Side-chain requirements of a minibinder against a Cytophagaceae lipocalin

The target was an outer membrane lipoprotein of the lipocalin family from Cytophagaceae, or possibly one domain of it.

Target sequence: MNRRKKQKIKETLTLSLGTIAAAGVTAGLVYLYKKNTDQWPPLDVASNVDLERYSGEWYEIARLPNWYEKHCYASKAHYSLNEDGTIKVVNTCKTDTEGESKSKEAVAWVVDPSDKARLKVQFFWPFTGDYNIIEVDPDYQYALVGTESRKYLWILSRKPELDLETTKSLVEKASQQGFNTIELIFAKNTFS

Starting minibinder: MKEMYRSLGQLGDIYLENYAELVREYLENPEEMSEEDFLEKSDAMLEAYIKQQKEIIEYYKSQ

Here is the predicted structure of the unmutated complex.
Amino acid sequence: MNRRKKQKIKETLTLSLGTIAAAGVTAGLVYLYKKNTDQWPPLDVASNVDLERYSGEWYEIARLPNWYEKHCYASKAHYSLNEDGTIKVVNTCKTDTEGESKSKEAVAWVVDPSDKARLKVQFFWPFTGDYNIIEVDPDYQYALVGTESRKYLWILSRKPELDLETTKSLVEKASQQGFNTIELIFAKNTFS
Amino acid sequence: MKEMYRSLGQLGDIYLENYAELVREYLENPEEMSEEDFLEKSDAMLEAYIKQQKEIIEYYKSQ
Repeated sequence: MNRRKKQKIKETLTLSLGTIAAAGVTAGLVYLYKKNTDQWPPLDVASNVDLERYSGEWYEIARLPNWYEKHCYASKAHYSLNEDGTIKVVNTCKTDTEGESKSKEAVAWVVDPSDKARLKVQFFWPFTGDYNIIEVDPDYQYALVGTESRKYLWILSRKPELDLETTKSLVEKASQQGFNTIELIFAKNTFS
Repeated sequence: MKEMYRSLGQLGDIYLENYAELVREYLENPEEMSEEDFLEKSDAMLEAYIKQQKEIIEYYKSQ
């Protein structure tokens, strides 16, 4: 192996090692950050969820603030089962800027086939978030959905409204599981 | 301004959470992910993060 080939190999190895080392340090800091900030026990989730019955349209009755719904109102979600066992998600909302309807598609999947209340959702590659069905009505008329971090929460209904007694019960259940329900944003009468 | 920083903070949290999982997968499953695959996915995550960050900033500048 001549000197020029050895020099190129050293330069390539140095660049690669430098990149891996930088990623390793960053990863170490990110890992420690996540470990220190995720202090919650696992969520209690609904038992025996039937994802076929869960499919269809859901109106967003309330949410905790999140960056991708920042300017959305009258939000709806439509879930449908794909042939490969994943779930097609279509989220629709109206925006404050022009009142235009916007629609975004995503894919969701069950993490463990024995626990269909715990899913992952990917709206754009490569980022995923979790989707945990904390409670679903026995007749699948309403649901409470949240993230393990307790940063995100949704109250969902088959109708554009939900009765006050049920809403209070879901809010209380979320509060008991560590969600900051004071920050809930409730839907206005603008679904029509 | 506070609303913009909250959105940027949430985006940053999502980026950091997903990046941590990518690194864990790479370190724990070397047969499933090559160094080249890891670097490609890492670059894609950063590009996606920067794109979303710009969109958030541009939105609030147009307000």

All structures and binding effects described here were predicted computationally, and none is an experimental finding.

Bearing M45R and Y59F, the binder was predicted to bind less strongly than the starting design, which remained the running best. In its second helix, M45 had rested against target P126 and F127, while Y59 had hydrogen-bonded to target H71. The candidate could not be placed reliably. A charged arginine plausibly suited the nonpolar patch poorly, although the two mutations were not tested separately.

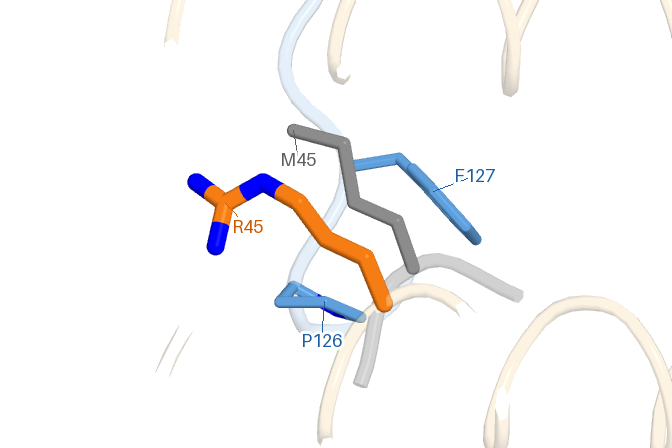
M45R beside target P126 and F127, with the old side chain in gray, the new one in orange and target residues in blue. Throughout, dashed lines are the polar contacts of just the one model drawn; the discussion ignores those that don't recur across predictions.

In the modelled complex, I14F with M45Y was a roughly affinity-neutral change. In the binder's first helix, F14 kept the isoleucine's contacts with target W67 and F127 and also reached T128 and G129. Binder Y45 still covered target P126 and F127, suggesting that a ring could replace methionine. Elsewhere, binder I56 gained target K70, while binder N18 lost a hydrogen bond to target T128. Neither mutation was retained.

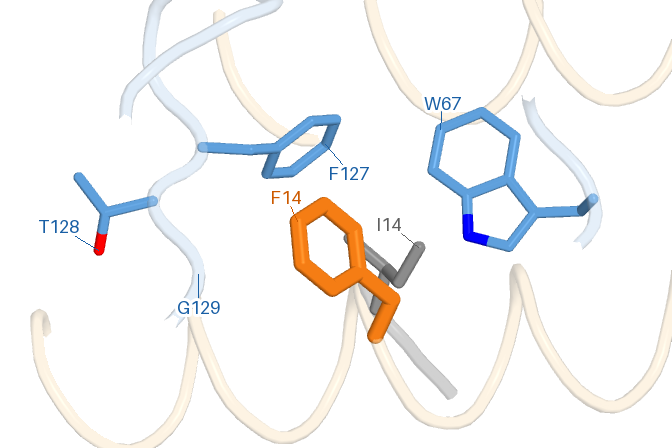
I14F with target W67, F127, T128 and G129.

When V23L with A48S was assessed, the candidate was predicted to bind about as strongly as the running best. The binder shifted, and its residue 23 exchanged target A27 for L29. Its new serine stayed against target F127 and hydrogen-bonded to the backbone of W125. That bond may only have repaid the cost of taking a hydroxyl out of water, and the pair was set aside.

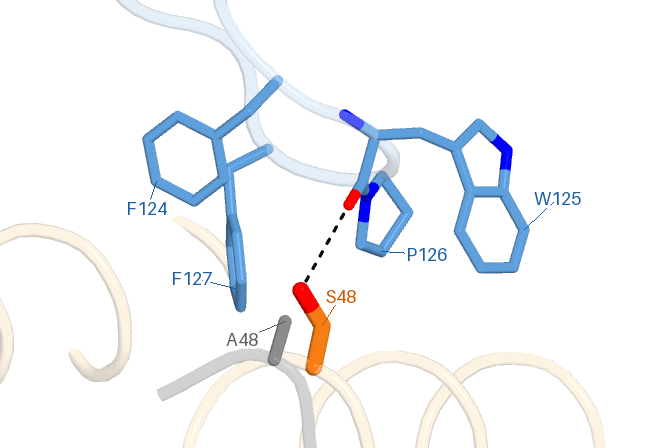
A48S beside target residues F124 to F127.

The candidate with E17K and Q52W showed essentially unchanged predicted binding. Binder E17 had only grazed target K34 and K151, whereas K17, in a shifted pose, formed a salt bridge with target D130. Binder W52 met the same target rings as the glutamine, W67 and F124. The new charge pair and larger side chain brought no evident net benefit, so the starting design stood.

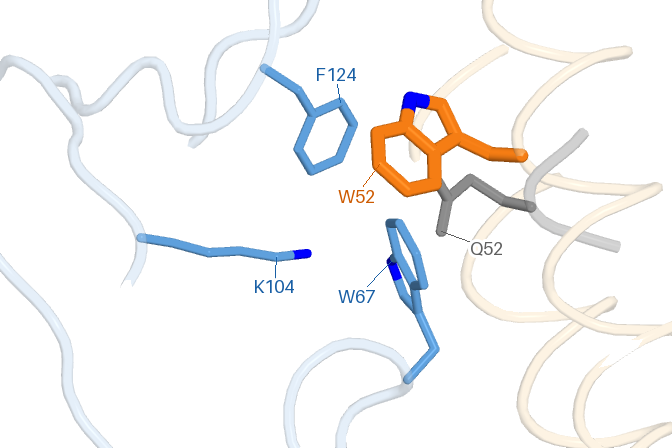
Q52W with target W67, K104 and F124.

With Y19M and A44F, binding was predicted to be compromised. Binder Y19 had lain against A27 in a target helix, and binder A44 against target W125. No dependable complex emerged. Phenylalanine may have crowded a space suited to alanine, or methionine may have replaced the flat tyrosine ring poorly.

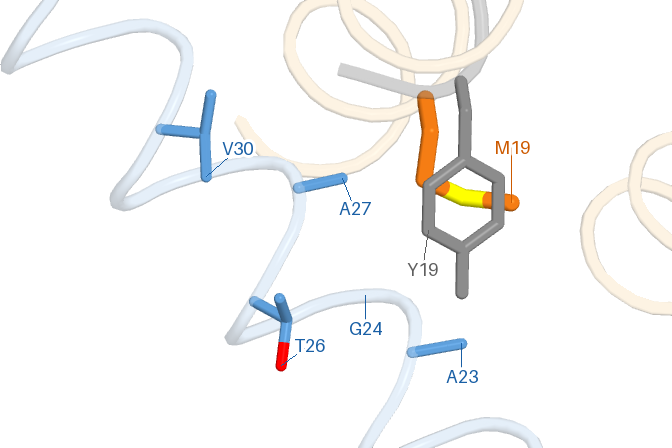
Y19M near target A23, G24, T26, A27 and V30.

Carrying Q10E and Y19F, the binder was expected to bind less strongly than the running best. Its Q10, in the first helix, had hydrogen-bonded to the target backbone at P65 and W67. Glutamate has a similar shape but is charged and lacks the amide's hydrogen-bond donor, which offered one explanation. The pose was uncertain, however, and loss of the binder's Y19 hydroxyl could also have mattered.

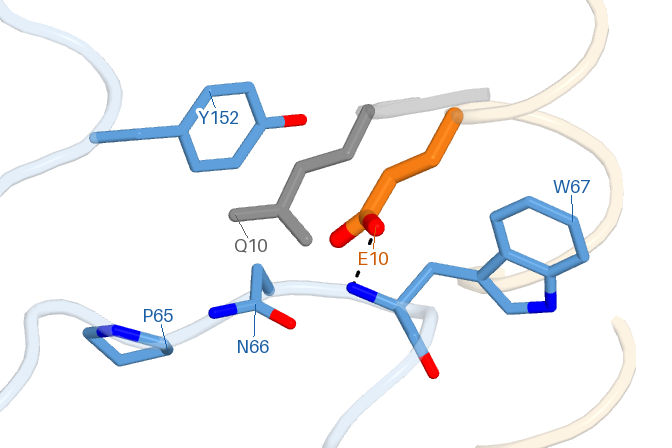
Q10E with target P65, N66, W67 and Y152.

Together, Y15H and A48G were computed to be an affinity-reducing change. Both original binder residues had touched target F127, one from each helix. Although no trustworthy pose was obtained, a smaller, more polar ring and a missing methyl group would probably leave that phenylalanine less enclosed. Glycine may also have destabilized the second helix.

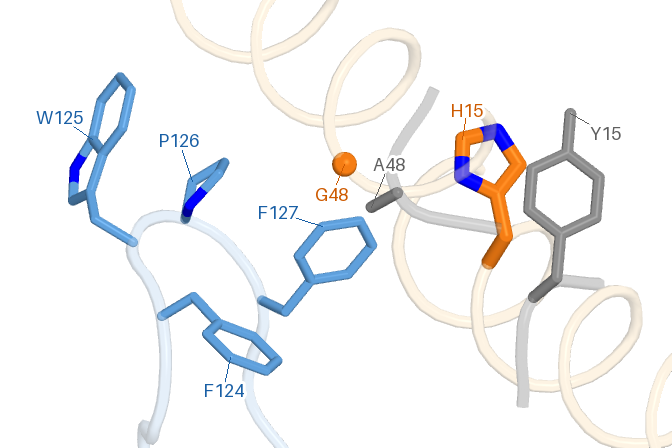
A48G and Y15H around target residues F124 to F127.

The candidate combining I14L and A20D was predicted to bind less strongly than the running best. Binder I14 had contacted target W67 and F127, while binder A20 had just brushed target V30 and Y31. The new arrangement was unresolved. Leucine's different branching may have fitted the rings poorly, or aspartate may have brought a charge too close to a largely nonpolar surface.

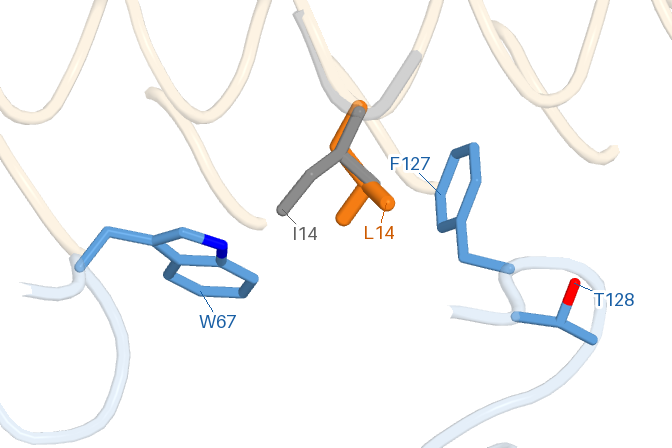
I14L laid onto the earlier design's pose, with target W67, F127 and T128.

The Q10N and E35L candidate showed reduced binding in the prediction and could not be positioned with confidence. Asparagine retains the amide of binder Q10 but is one methylene shorter, so it may have fallen short of the target backbone. Binder E35, in the second helix, had scarcely met target I20, but an effect of replacing it could not be excluded.

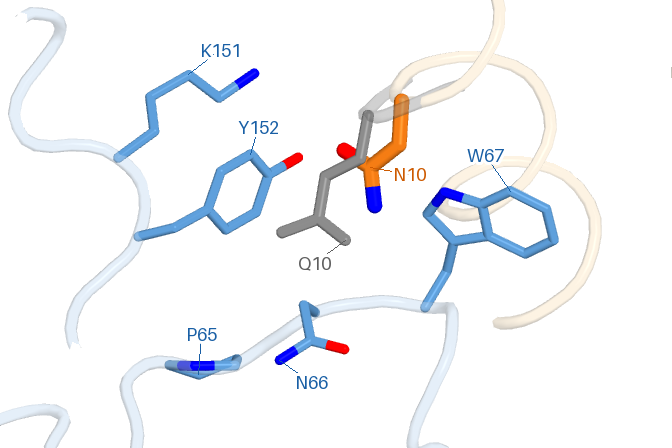
Q10N with target P65, N66, W67, K151 and Y152.

With S7F and Y59W, binding was predicted to be greatly improved, and this candidate became the running best. In the first helix, S7 had hardly reached target W67 and K70, whereas F7 lay across P65, N66, W67 and K70 of that loop. Binder W59 gave up the hydrogen bond to target H71 but stayed against its ring and also reached W67. As the pose adjusted, binder Q10 left target N66 and W67 and gained Y152, and binder Q52 hydrogen-bonded to target Y68. Broader aromatic coverage of the loop probably explained the gain, though neither mutation could be credited alone.

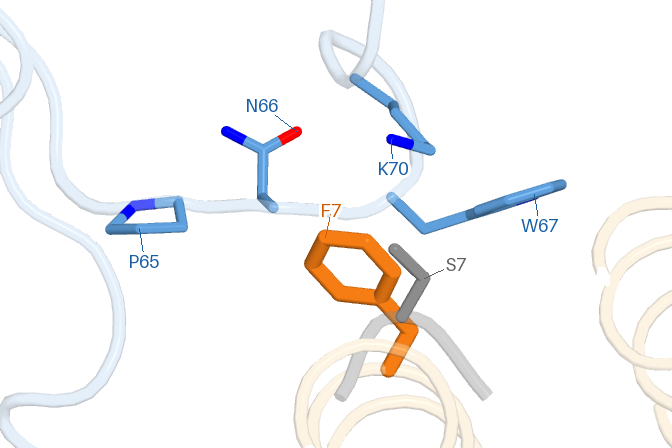
S7F with target P65, N66, W67 and K70.

Bearing Q10I and D13V, the binder was predicted to bind far less strongly than the new running best. Its Q10 had still hydrogen-bonded to the backbone of target P65, and its D13 had formed a salt bridge with target K151. No credible pose was found, but neither hydrocarbon side chain could supply those interactions, suggesting that this part of the interface needed polar partners.

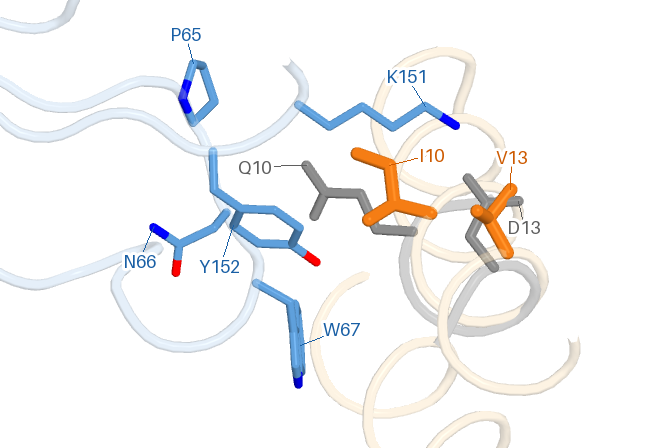
Q10I and D13V laid onto the earlier design's pose, with target P65, N66, W67, K151 and Y152.

The pairing of L16K and N18W was modelled as a strongly affinity-reducing change, with no reliable placement. Binder L16 had no persistent contact in the running best, whereas binder N18 touched target F127 and hydrogen-bonded to both the backbone and side chain of T128. A bulky tryptophan probably disrupted this compact arrangement, although the added lysine may have contributed.

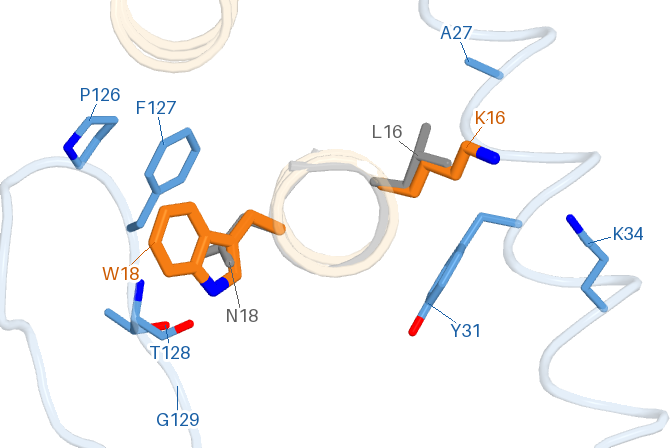
N18W and L16K laid onto the earlier design's pose, with target A27, Y31, K34 and P126 to G129.

When I14F and A48I were assessed together, the candidate was predicted to bind more strongly than the running best, and replaced it. Binder residues 14 and 48 had each touched only target F127. Both kept it, with F14 adding target W67 and T128, and I48 adding target F124. In the shifted pose, binder Q10 and L11 regained target W67. Meanwhile, binder E3 lost its salt bridge to target K70, and binder N18 and Q52 lost hydrogen bonds to target T128 and Y68, respectively. Fuller packing among the rings apparently outweighed these losses. Since I14F had been neutral alongside M45Y, the gain may have depended on I48 or on the mutations already adopted.

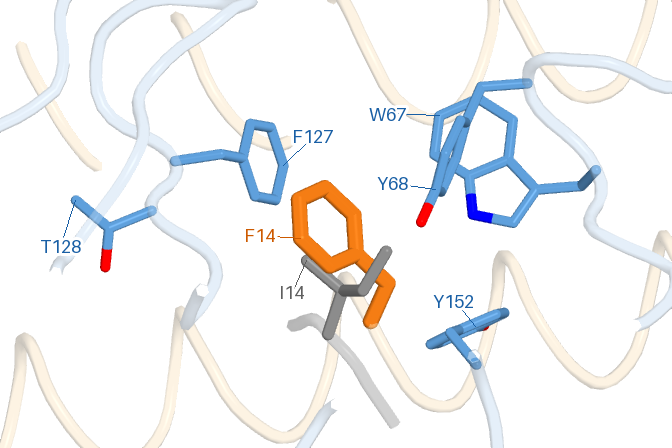
I14F with target W67, Y68, F127, T128 and Y152.

The candidate with E35I and M45S showed reduced predicted binding. In the running best, E35 rested against target L13, but isoleucine found no lasting partner there. Binder S45 kept target F127 and lost P126, presumably because serine was too short to span both as methionine had.

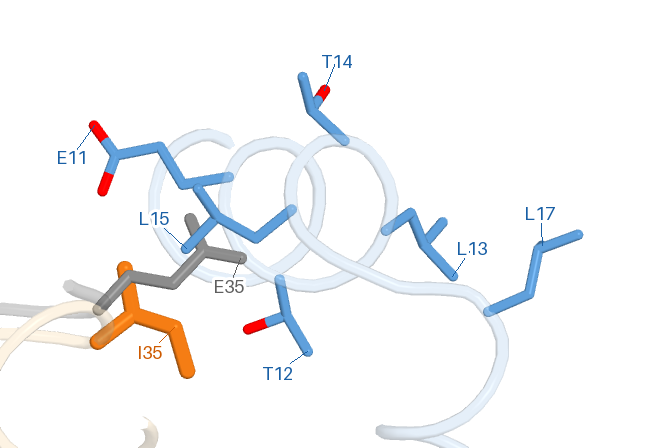
E35I near target residues E11 to L15 and L17.

With E35S accompanying M45S instead, binding was again expected to be compromised. The binder shifted, and the same contacts with target L13 and P126 disappeared. Similar results with nonpolar and polar replacements at binder position 35 pointed toward the shared M45S, but both candidates also removed the glutamate, leaving the cause open.

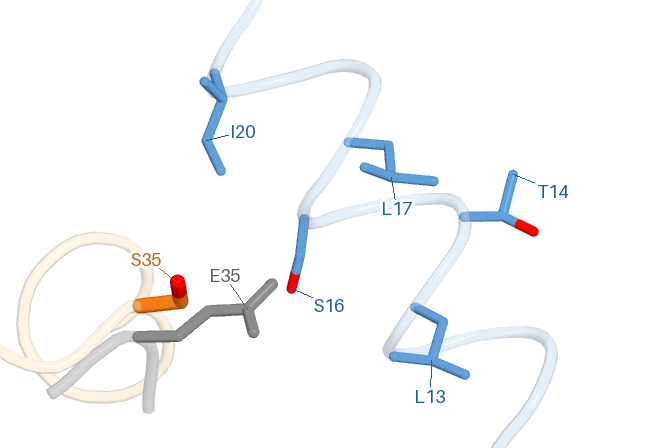
E35S near target L13, T14, S16, L17 and I20.

Carrying K41E and I48L, the binder was computed to bind far less strongly than the running best. In its second helix, E41 touched target W125 and P126 just as lysine had, while L48 retained target F127 but lost F124. The pose moved, bringing binder A20 against target L32. Side-chain shape or the charge reversal may have mattered, but these modest contact changes did not explain so large a decline.

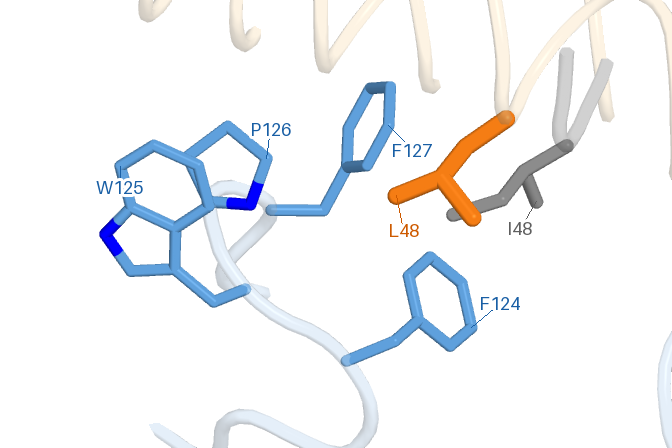
I48L beside target residues F124 to F127.

The best design overall carried S7F, I14F, A48I and Y59W. Its interface was modelled with confidence, and it was predicted to bind far more strongly than the starting design.

Final sequence: MKEMYRFLGQLGDFYLENYAELVREYLENPEEMSEEDFLEKSDAMLEIYIKQQKEIIEWYKSQ

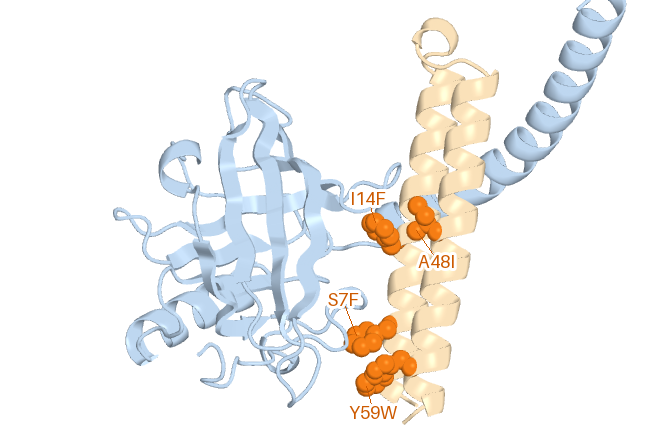
The whole final complex, with the target in pale blue, the binder in pale orange and side chains that differ from the start as orange spheres.

The predictions favored a binder that covered two target loops, around W67 and F127, with well-fitted nonpolar side chains. On the binder, this meant aromatic rings at positions 7 and 59 against the first loop, phenylalanine at 14 bridging the two, and isoleucine at 48 against the second, with all four gains obtained in pairs. Binder Y15 and a sizeable uncharged residue at 45, such as methionine, completed the cover of target F127. Alongside this packing, the predictions favored keeping binder Q10 and N18 as amides bonded to the target backbone, and binder D13 as an acidic partner for target K151.

Subject to the same caution about paired mutations, the predictions argued against replacing those polar anchors, or giving the binder arginine or serine at 45, glycine or leucine at 48, or leucine at 14. Candidates that altered binder Y19 or E35 also fared worse. Hydrophobicity alone therefore seemed insufficient, and the favored side chains were those whose reach and shape matched the target's rings while preserving the neighboring bonds to its backbone.